# Nanobody design against a Salarchaeum blue copper protein

The site on this blue (type 1) copper domain-containing protein from Salarchaeum mixes acidic side chains with aromatic and aliphatic ones. A binder has to cover the nonpolar surface without stranding the neighbouring carboxylates, which are costly to take out of water. All structures and outcomes here come from a computational model, so the effects are plausible but untested.

Target sequence, possibly one domain of the protein: MDRRQFLRTAGVGSVAALAGCAGGTNVTVTSLPPETVLVKVAPDGGYKFSPDTLTIEAGTTVIWKWFDGGHNVVPDGIPAESDWKGHEEWEGPGFEHQHTFTVPGDYHYICVPHENLGMVGDITVVEE

Starting nanobody: QVKLEESGGGSVQTGGSLRLTCAASGRTISDYLMGWFRQAPGKEREFVSGISKSGTPTGYADSVKGRFTISRDNAKNTVDLQMNSLKPEDTAIYYCAAMVIRRRGNGQDYEMYWGQGTQVTVSS

The predicted pose of the binder on its target:
Amino acid sequence: MDRRQFLRTAGVGSVAALAGCAGGTNVTVTSLPPETVLVKVAPDGGYKFSPDTLTIEAGTTVIWKWFDGGHNVVPDGIPAESDWKGHEEWEGPGFEHQHTFTVPGDYHYICVPHENLGMVGDITVVEE
Amino acid sequence: QVKLEESGGGSVQTGGSLRLTCAASGRTISDYLMGWFRQAPGKEREFVSGISKSGTPTGYADSVKGRFTISRDNAKNTVDLQMNSLKPEDTAIYYCAAMVIRRRGNGQDYEMYWGQGTQVTVSS
Repeated sequence: MDRRQFLRTAGVGSVAALAGCAGGTNVTVTSLPPETVLVKVAPDGGYKFSPDTLTIEAGTTVIWKWFDGGHNVVPDGIPAESDWKGHEEWEGPGFEHQHTFTVPGDYHYICVPHENLGMVGDITVVEE
Repeated sequence: QVKLEESGGGSVQTGGSLRLTCAASGRTISDYLMGWFRQAPGKEREFVSGISKSGTPTGYADSVKGRFTISRDNAKNTVDLQMNSLKPEDTAIYYCAAMVIRRRGNGQDYEMYWGQGTQVTVSS
């Protein structure tokens, strides 16, 4: 196992590759535990999740980290068996939300105030 | 339906203070997430602060942290923004916002309401 031991899913970028995209905030991204993926909320003050599309294996933990304020992570079309509630509060920079995805399927989520500006995300959870 | 009306805006010198109040009508705001946003001329509307249903502040924009304080009074059906140490960069129209999310299986409905805005002008 090489540098990918903490990145179990194909097609998911390294946290190190995304760490340089933060702008306008002093949010620091450190190393992630194995089987963990980072999604940046509003990097550089943009109305986006980065990455906005993921494919992960069941058992993967996703951490959303806020780089700018006024955003939430709200499930909007997820498998019926999933217990993911998201995080509805409008949070400021530095906040983190995490969820470990155990139910295979397609997950759509949004930032409610910015959905019409394209601030949405998709996660496909596949069986191991 | 929720209607939101902001008050307390005006002109103030740099270093001054203002207190904005958002009065809600139509429904109680106890079930709603509340917040303040602002829009300066030529810029997109930006987040200022949010507050949970129970009255705990959930976030502040970096540009206002330590200077602004959000609070709510569910009995009076109001949300306030205390703005201290005002700077010319705080000049904007300030909007109150209310949101509630209702979950329905794999999908969900949400309601989001905006006030008409109140002008804050900070002179040098």

Numbering is sequential along each chain, not by an antibody scheme. Every mutation is in the binder, and each step is built on and compared with the best design so far.

Step 1. Leu33Tyr replaces a CDR1 residue lying against target Glu88 and Glu89, while Gly50Ile and Arg103Ser alter residues that graze target Trp90 and Lys85, respectively. The variant ranks far worse, with no reliable binding pose. Isoleucine may crowd Trp90 where glycine left room, though the mutations cannot be separated.

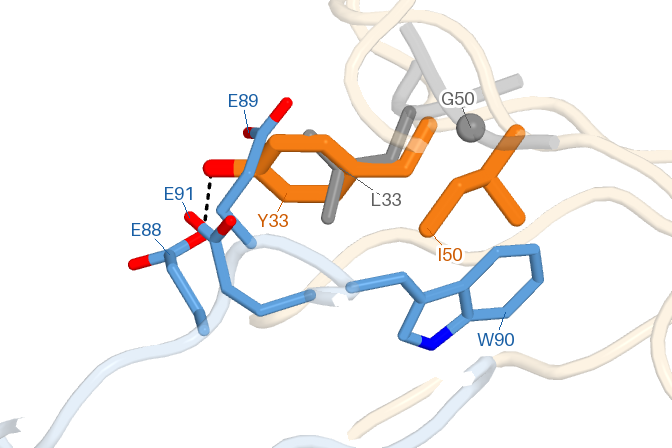
Leu33Tyr and Gly50Ile near target Glu88, Glu89 and Trp90, with old side chains gray, new ones orange and target residues blue. Dashes in these pictures mark polar contacts in a single prediction; some don't hold up in repeat predictions, and the text doesn't count them.

Step 2. Gly50Ile is paired with Met34Leu, also at the edge of target Trp90, and Met99Val, where the CDR3 methionine rests on target Trp90 and Val112. This is a much poorer predicted binder, again without a settled pose. The shared Ile50 is suspect, but the shorter Val99 could also leave a gap.

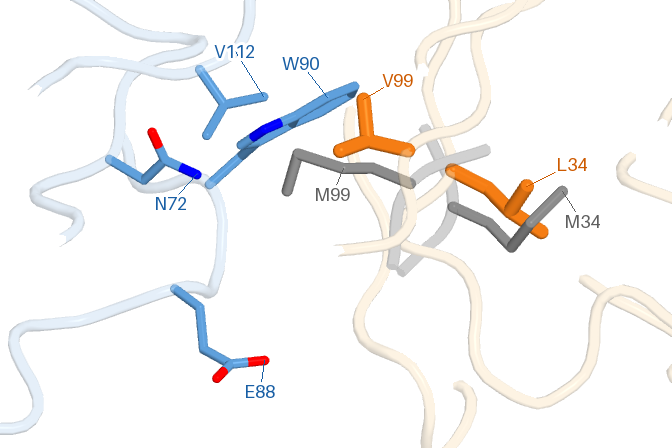
Met99Val and Met34Leu with target Asn72, Glu88, Trp90 and Val112.

Step 3. Met34Phe and Ser52Thr change residues that only brush target Trp90 and Glu89, respectively. The ranking is essentially unchanged, and neither is kept. Thr52 now packs against Glu89 and binder Leu33 reaches Trp90, but this extra contact brings no evident benefit.

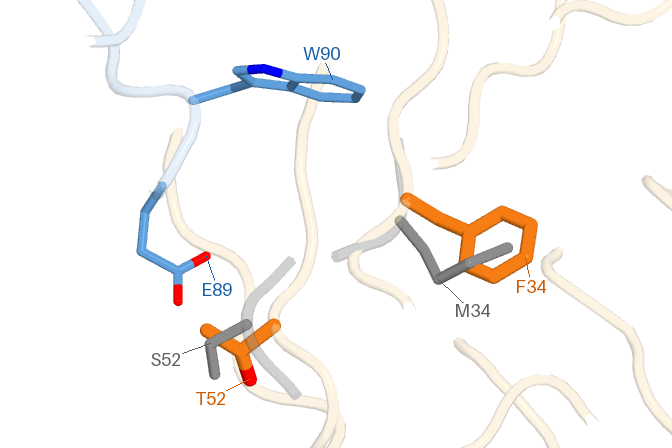
Ser52Thr and Met34Phe beside target Glu89 and Trp90.

Step 4. Leu33Ile reshapes the side chain on target Glu88 and Glu89, and Ile101Asn replaces a CDR3 residue touching target Val74 and Glu88. Together they are predicted to strengthen binding, and both are carried forward. Ile33 adds contact with target Trp90. Asn101 has no stable partner, but binder Tyr110 trades its hydrogen bond to target Glu115 for one to Glu88 and packs on Val74. Better coverage of the tryptophan and a more polar setting for Glu88 may both help.

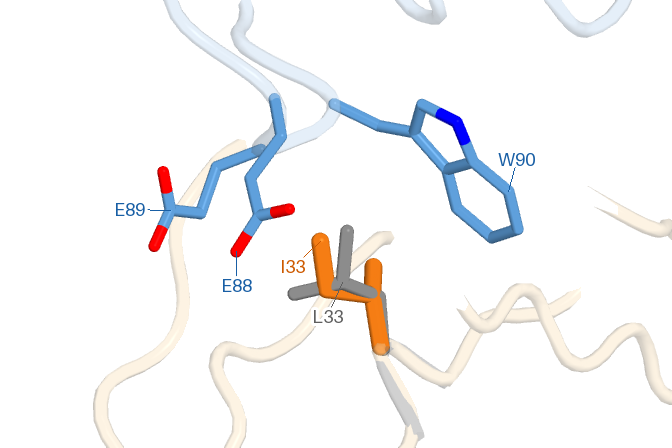
Leu33Ile beside target Glu88, Glu89 and Trp90.

Step 5. Gly35Phe and Gly50Asp add side chains to glycines bordering target Trp90. The result scores far below the best design so far, and no pose is trustworthy. These glycines probably leave space for the indole ring, and aspartate also brings negative charge toward an acidic loop.

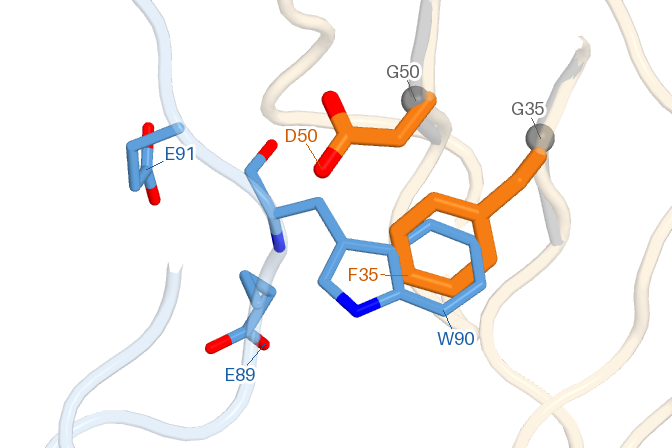
Gly50Asp and Gly35Phe near target Glu89, Trp90 and Glu91, with the variant overlaid on the earlier pose.

Step 6. Gly35Trp enlarges the same CDR1 glycine, while Thr58Val changes a CDR2 residue that touches target Glu89 and hydrogen-bonds to the Trp90 backbone. The pair is predicted to destabilize the complex severely, leaving its geometry uncertain. Tryptophan may overfill the space, and valine lacks the hydroxyl for that bond.

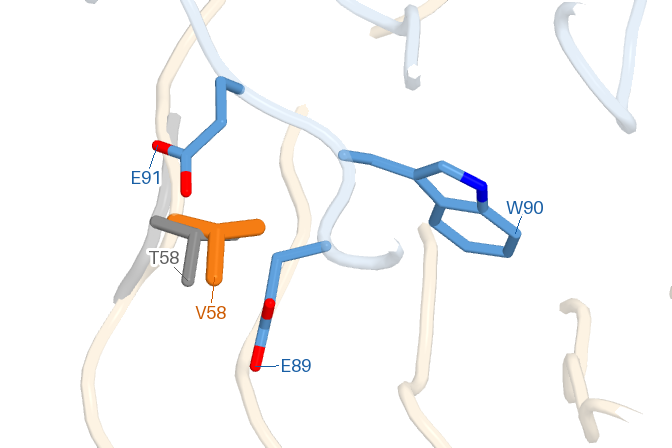
Thr58Val near target Glu89, Trp90 and Glu91, with the variant overlaid on the earlier pose.

Step 7. Ile33Tyr, Lys53Arg and Thr58Ser alter, in turn, the packing on target Glu88 through Trp90, a salt bridge to Glu88 and the hydrogen bond to the Trp90 backbone. The combination ranks far worse. Ser58 keeps threonine's contacts, but Tyr33 leaves Trp90 while hydrogen-bonding to Glu88, and Arg53 finds no lasting partner. Those losses are the likelier causes, and positive charge alone does not preserve the salt bridge here.

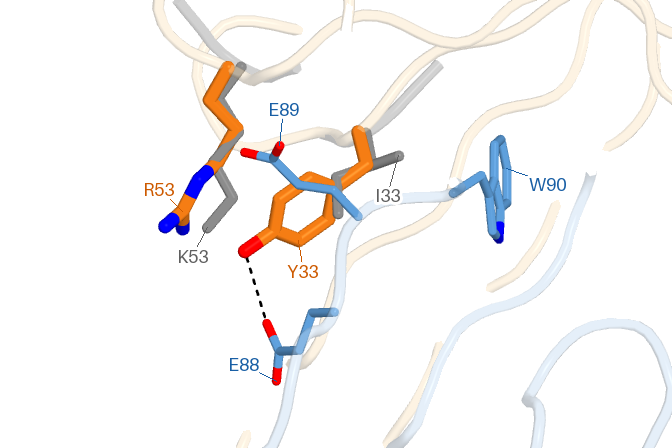
Ile33Tyr and Lys53Arg with target Glu88, Glu89 and Trp90.

Step 8. Ala98Pro changes a residue skirting target Trp90, and Tyr110Pro removes a ring that contacts target Val74 and Val112 and hydrogen-bonds to Glu88. Predicted binding weakens sharply, with no dependable pose. Proline restricts the backbone and lacks an amide hydrogen, so CDR3 may be distorted as well as deprived of its tyrosine.

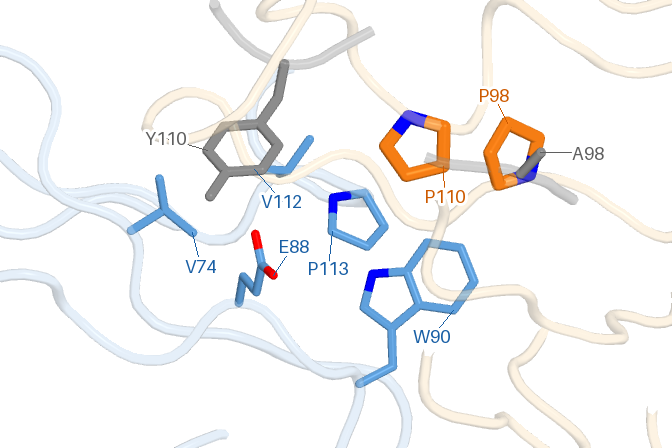
Tyr110Pro and Ala98Pro near target Val74, Glu88, Trp90 and Val112, with the variant overlaid on the earlier pose.

Step 9. Ile33His, Lys53Tyr and Thr58Asn revisit the residues gripping target Glu88 through Trp90 by packing, salt bridge and backbone hydrogen bond. This is a far poorer predicted binder. His33 bonds to Glu88 and Asn58 to Glu89, but both lose Trp90, as does binder Phe47. The salt bridge disappears, and binder Tyr110 leaves Glu88. The new hydrogen bonds apparently cannot repay these losses.

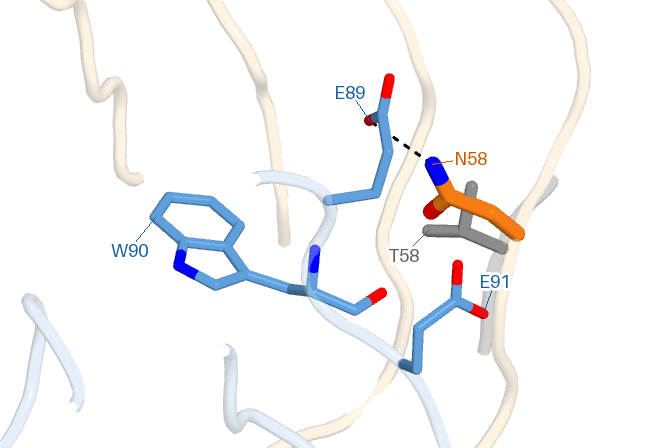
Thr58Asn beside target Glu89, Trp90 and Glu91.

Step 10. Ala98Tyr enlarges a residue at the fringe of target Trp90, and Met99Gln replaces the methionine now lying on target Glu88, Trp90 and Val112. The variant ranks worse. Gln99 keeps the Trp90 and Val112 packing and hydrogen-bonds to target Asn72, Trp90 and the Glu88 backbone, while Tyr98 remains peripheral. These contacts do not explain the decline.

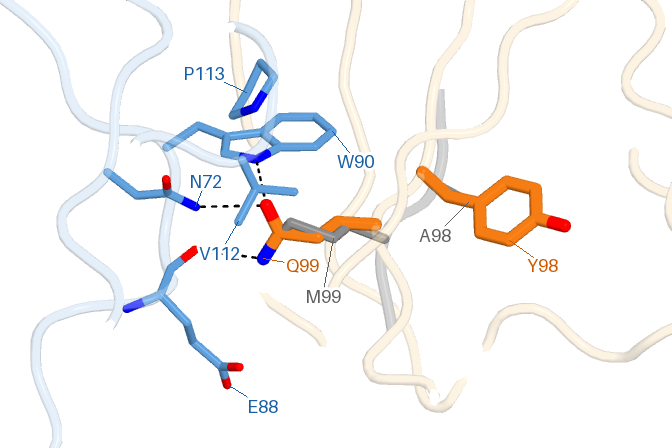
Met99Gln and Ala98Tyr with target Asn72, Glu88, Trp90 and Val112.

Step 11. Gln108Leu changes a CDR3 residue loosely touching target Val74, Pro75 and Lys85, and Tyr110Phe removes the hydroxyl bonded to target Glu88. The mutations are predicted to weaken binding. Phe110 stays on target Val74 and Val112 but loses Glu88, and Leu108 merely skims target Pro75 and Asp76. The missing hydrogen bond is a plausible cause.

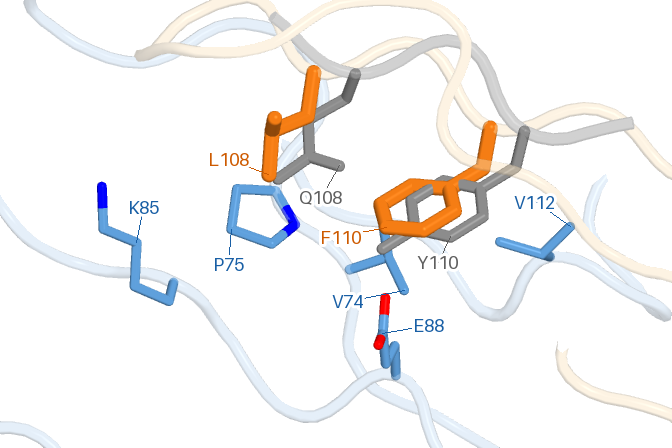
Tyr110Phe and Gln108Leu with target Val74, Pro75, Glu88 and Val112.

Step 12. Thr58Ser trims the residue on target Glu89 and the Trp90 backbone, and Met99Gln again replaces the methionine on target Glu88, Trp90 and Val112. This pairing scores above the best design so far and takes its place. Ser58 retains the backbone bond, and Gln99 makes the same contacts as in step 10. Glutamine probably suits this spot because it packs like methionine while satisfying nearby polar groups. That suggests Tyr98 was the earlier liability, although Ser58 may contribute here.

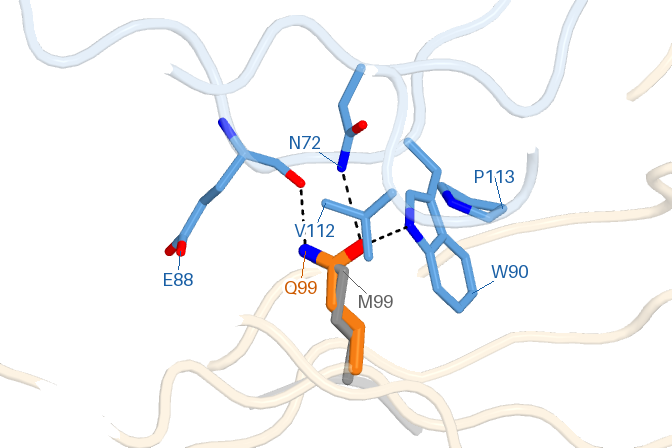
Met99Gln among target Asn72, Glu88, Trp90 and Val112.

Step 13. Pro57Thr and Asn101Ile change residues with no persistent target contact. The design ranks far worse. Thr57 makes no contact either, and Ile101 regains target Val74 and Glu88, but binder Tyr110 loses Glu88 and Ser58 loses its bond to the Trp90 backbone. Isoleucine may displace the tyrosine, and the proline may have been holding CDR2 in shape.

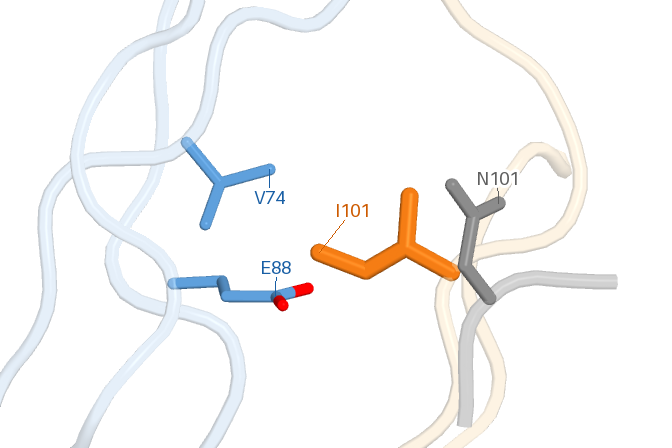
Asn101Ile beside target Val74 and Glu88.

Step 14. Ser52Gly, Arg103Tyr and Gln108Val replace a serine grazing target Glu89, an arginine without a steady partner and a glutamine near target Pro75 and Asp76. The set is predicted to stabilize the complex, and all three are kept. Gly52 remains marginal. Tyr103 and binder Asn101 hydrogen-bond to target Glu88, which binder Tyr110 releases. Val108 packs on target Val74 and Asp76 and bonds to Asp76 through its own backbone, while binder Asn106 pairs backbones with target Gly77 and Ile78. Closer seating of CDR3 along this strand probably helps, but no single mutation can be credited.

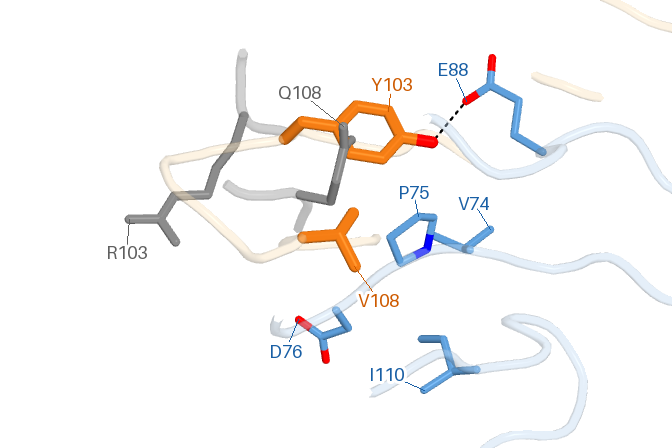
Gln108Val and Arg103Tyr with target Val74, Pro75, Asp76 and Glu88.

Step 15. Ser58Arg replaces the serine touching target Glu89 and bonded to the Trp90 backbone, and Val108Ala shortens the residue on target Val74 and Asp76. The variant scores far below its parent. Arg58 forms salt bridges with target Glu89 and Glu91 but gives up the backbone bond. Ala108 loses valine's packing and pairs with the target Pro75 backbone instead, while binder Ala97 leaves Trp90 and Tyr103 leaves Glu88. Charge matching seems a poor substitute for close fit.

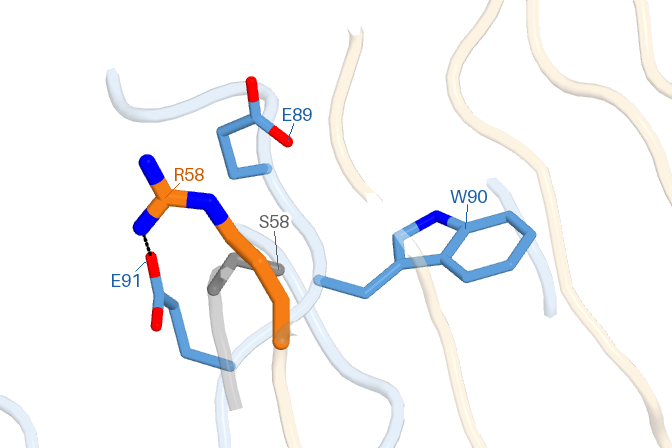
Ser58Arg beside target Glu89, Trp90 and Glu91.

Step 16. Gly50Ala adds a methyl group next to target Trp90, and Ser58Gly removes the hydroxyl bonded to that residue's backbone. Binding is predicted to be much weaker. Ala50 touches Trp90, but binder Phe47 no longer does, and Gly58 makes only glancing contact. Even a methyl may be too much at position 50, though the lost hydrogen bond could account for the drop.

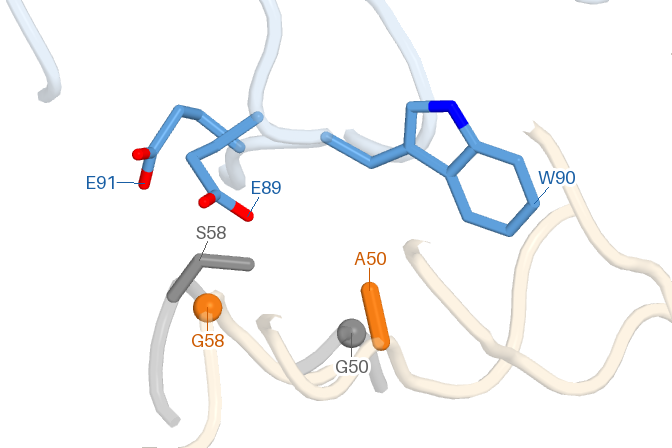
Ser58Gly and Gly50Ala with target Glu89, Trp90 and Glu91.

Step 17. Ile33Asn replaces the packing on target Glu88 through Trp90, and Tyr110Asp removes a tyrosine now resting on target Ile110 and Val112 and hydrogen-bonded to Glu115. The result ranks far worse. Asn33 bonds to Glu88 but abandons Trp90, and binder Asn101 loses Glu88. Asp110 keeps Val112 but sits close to Glu115, so charge repulsion probably compounds the lost packing.

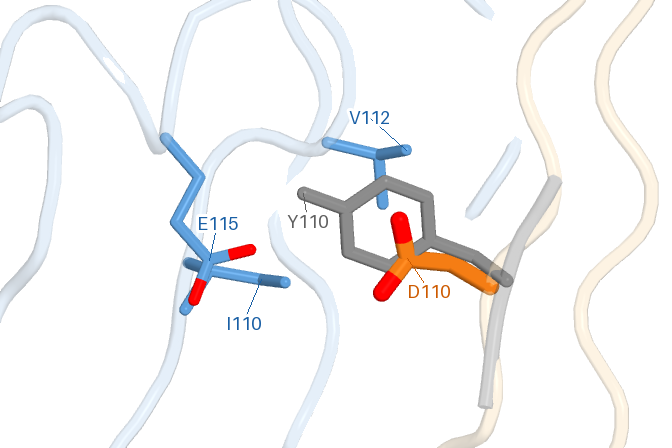
Tyr110Asp beside target Ile110, Val112 and Glu115.

The best design overall comes from step 14 and carries Leu33Ile, Ser52Gly, Thr58Ser, Met99Gln, Ile101Asn, Arg103Tyr and Gln108Val. It ranks far better than the start, with a confidently modelled interface.

Final nanobody: QVKLEESGGGSVQTGGSLRLTCAASGRTISDYIMGWFRQAPGKEREFVSGIGKSGTPSGYADSVKGRFTISRDNAKNTVDLQMNSLKPEDTAIYYCAAQVNRYRGNGVDYEMYWGQGTQVTVSS

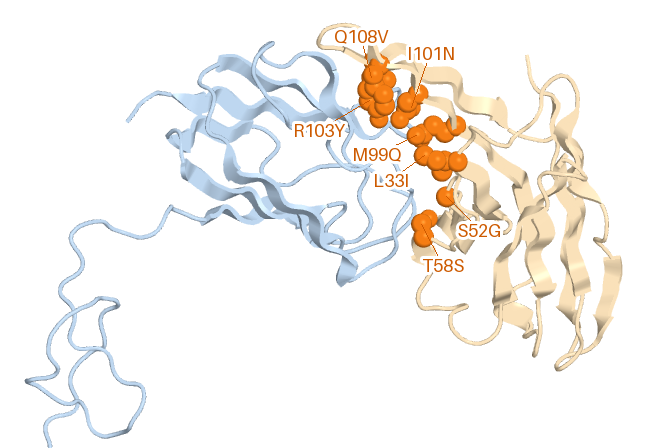
The final complex, with the target pale blue, the binder pale orange and side chains that differ from the start as orange spheres.

The predictions favor a binder that encloses target Trp90 with Ile33, Phe37, Phe47, Ala97, Gln99 and Met112, leaves room with Gly35 and Gly50, and offers a small hydroxyl side chain at position 58 to the Trp90 backbone. Gln99 also supplies an amide for target Asn72. Target Glu88 is best served by binder Lys53 and the neutral donors Asn101 and Tyr103. Along CDR3, the model prefers Val108 against target Val74 and Asp76, backbone pairing from Asn106, and Tyr110, whose ring covers nonpolar surface while its hydroxyl meets a glutamate.

Because mutations were always combined, the cautions are inferences. The predictions argue against side chains at binder positions 35 and 50, polar or aromatic replacements at 33, replacing Lys53, proline or bulk at 98, and an acid at 110. They also disfavor gaining bonds to the glutamates at the cost of the hold on target Trp90.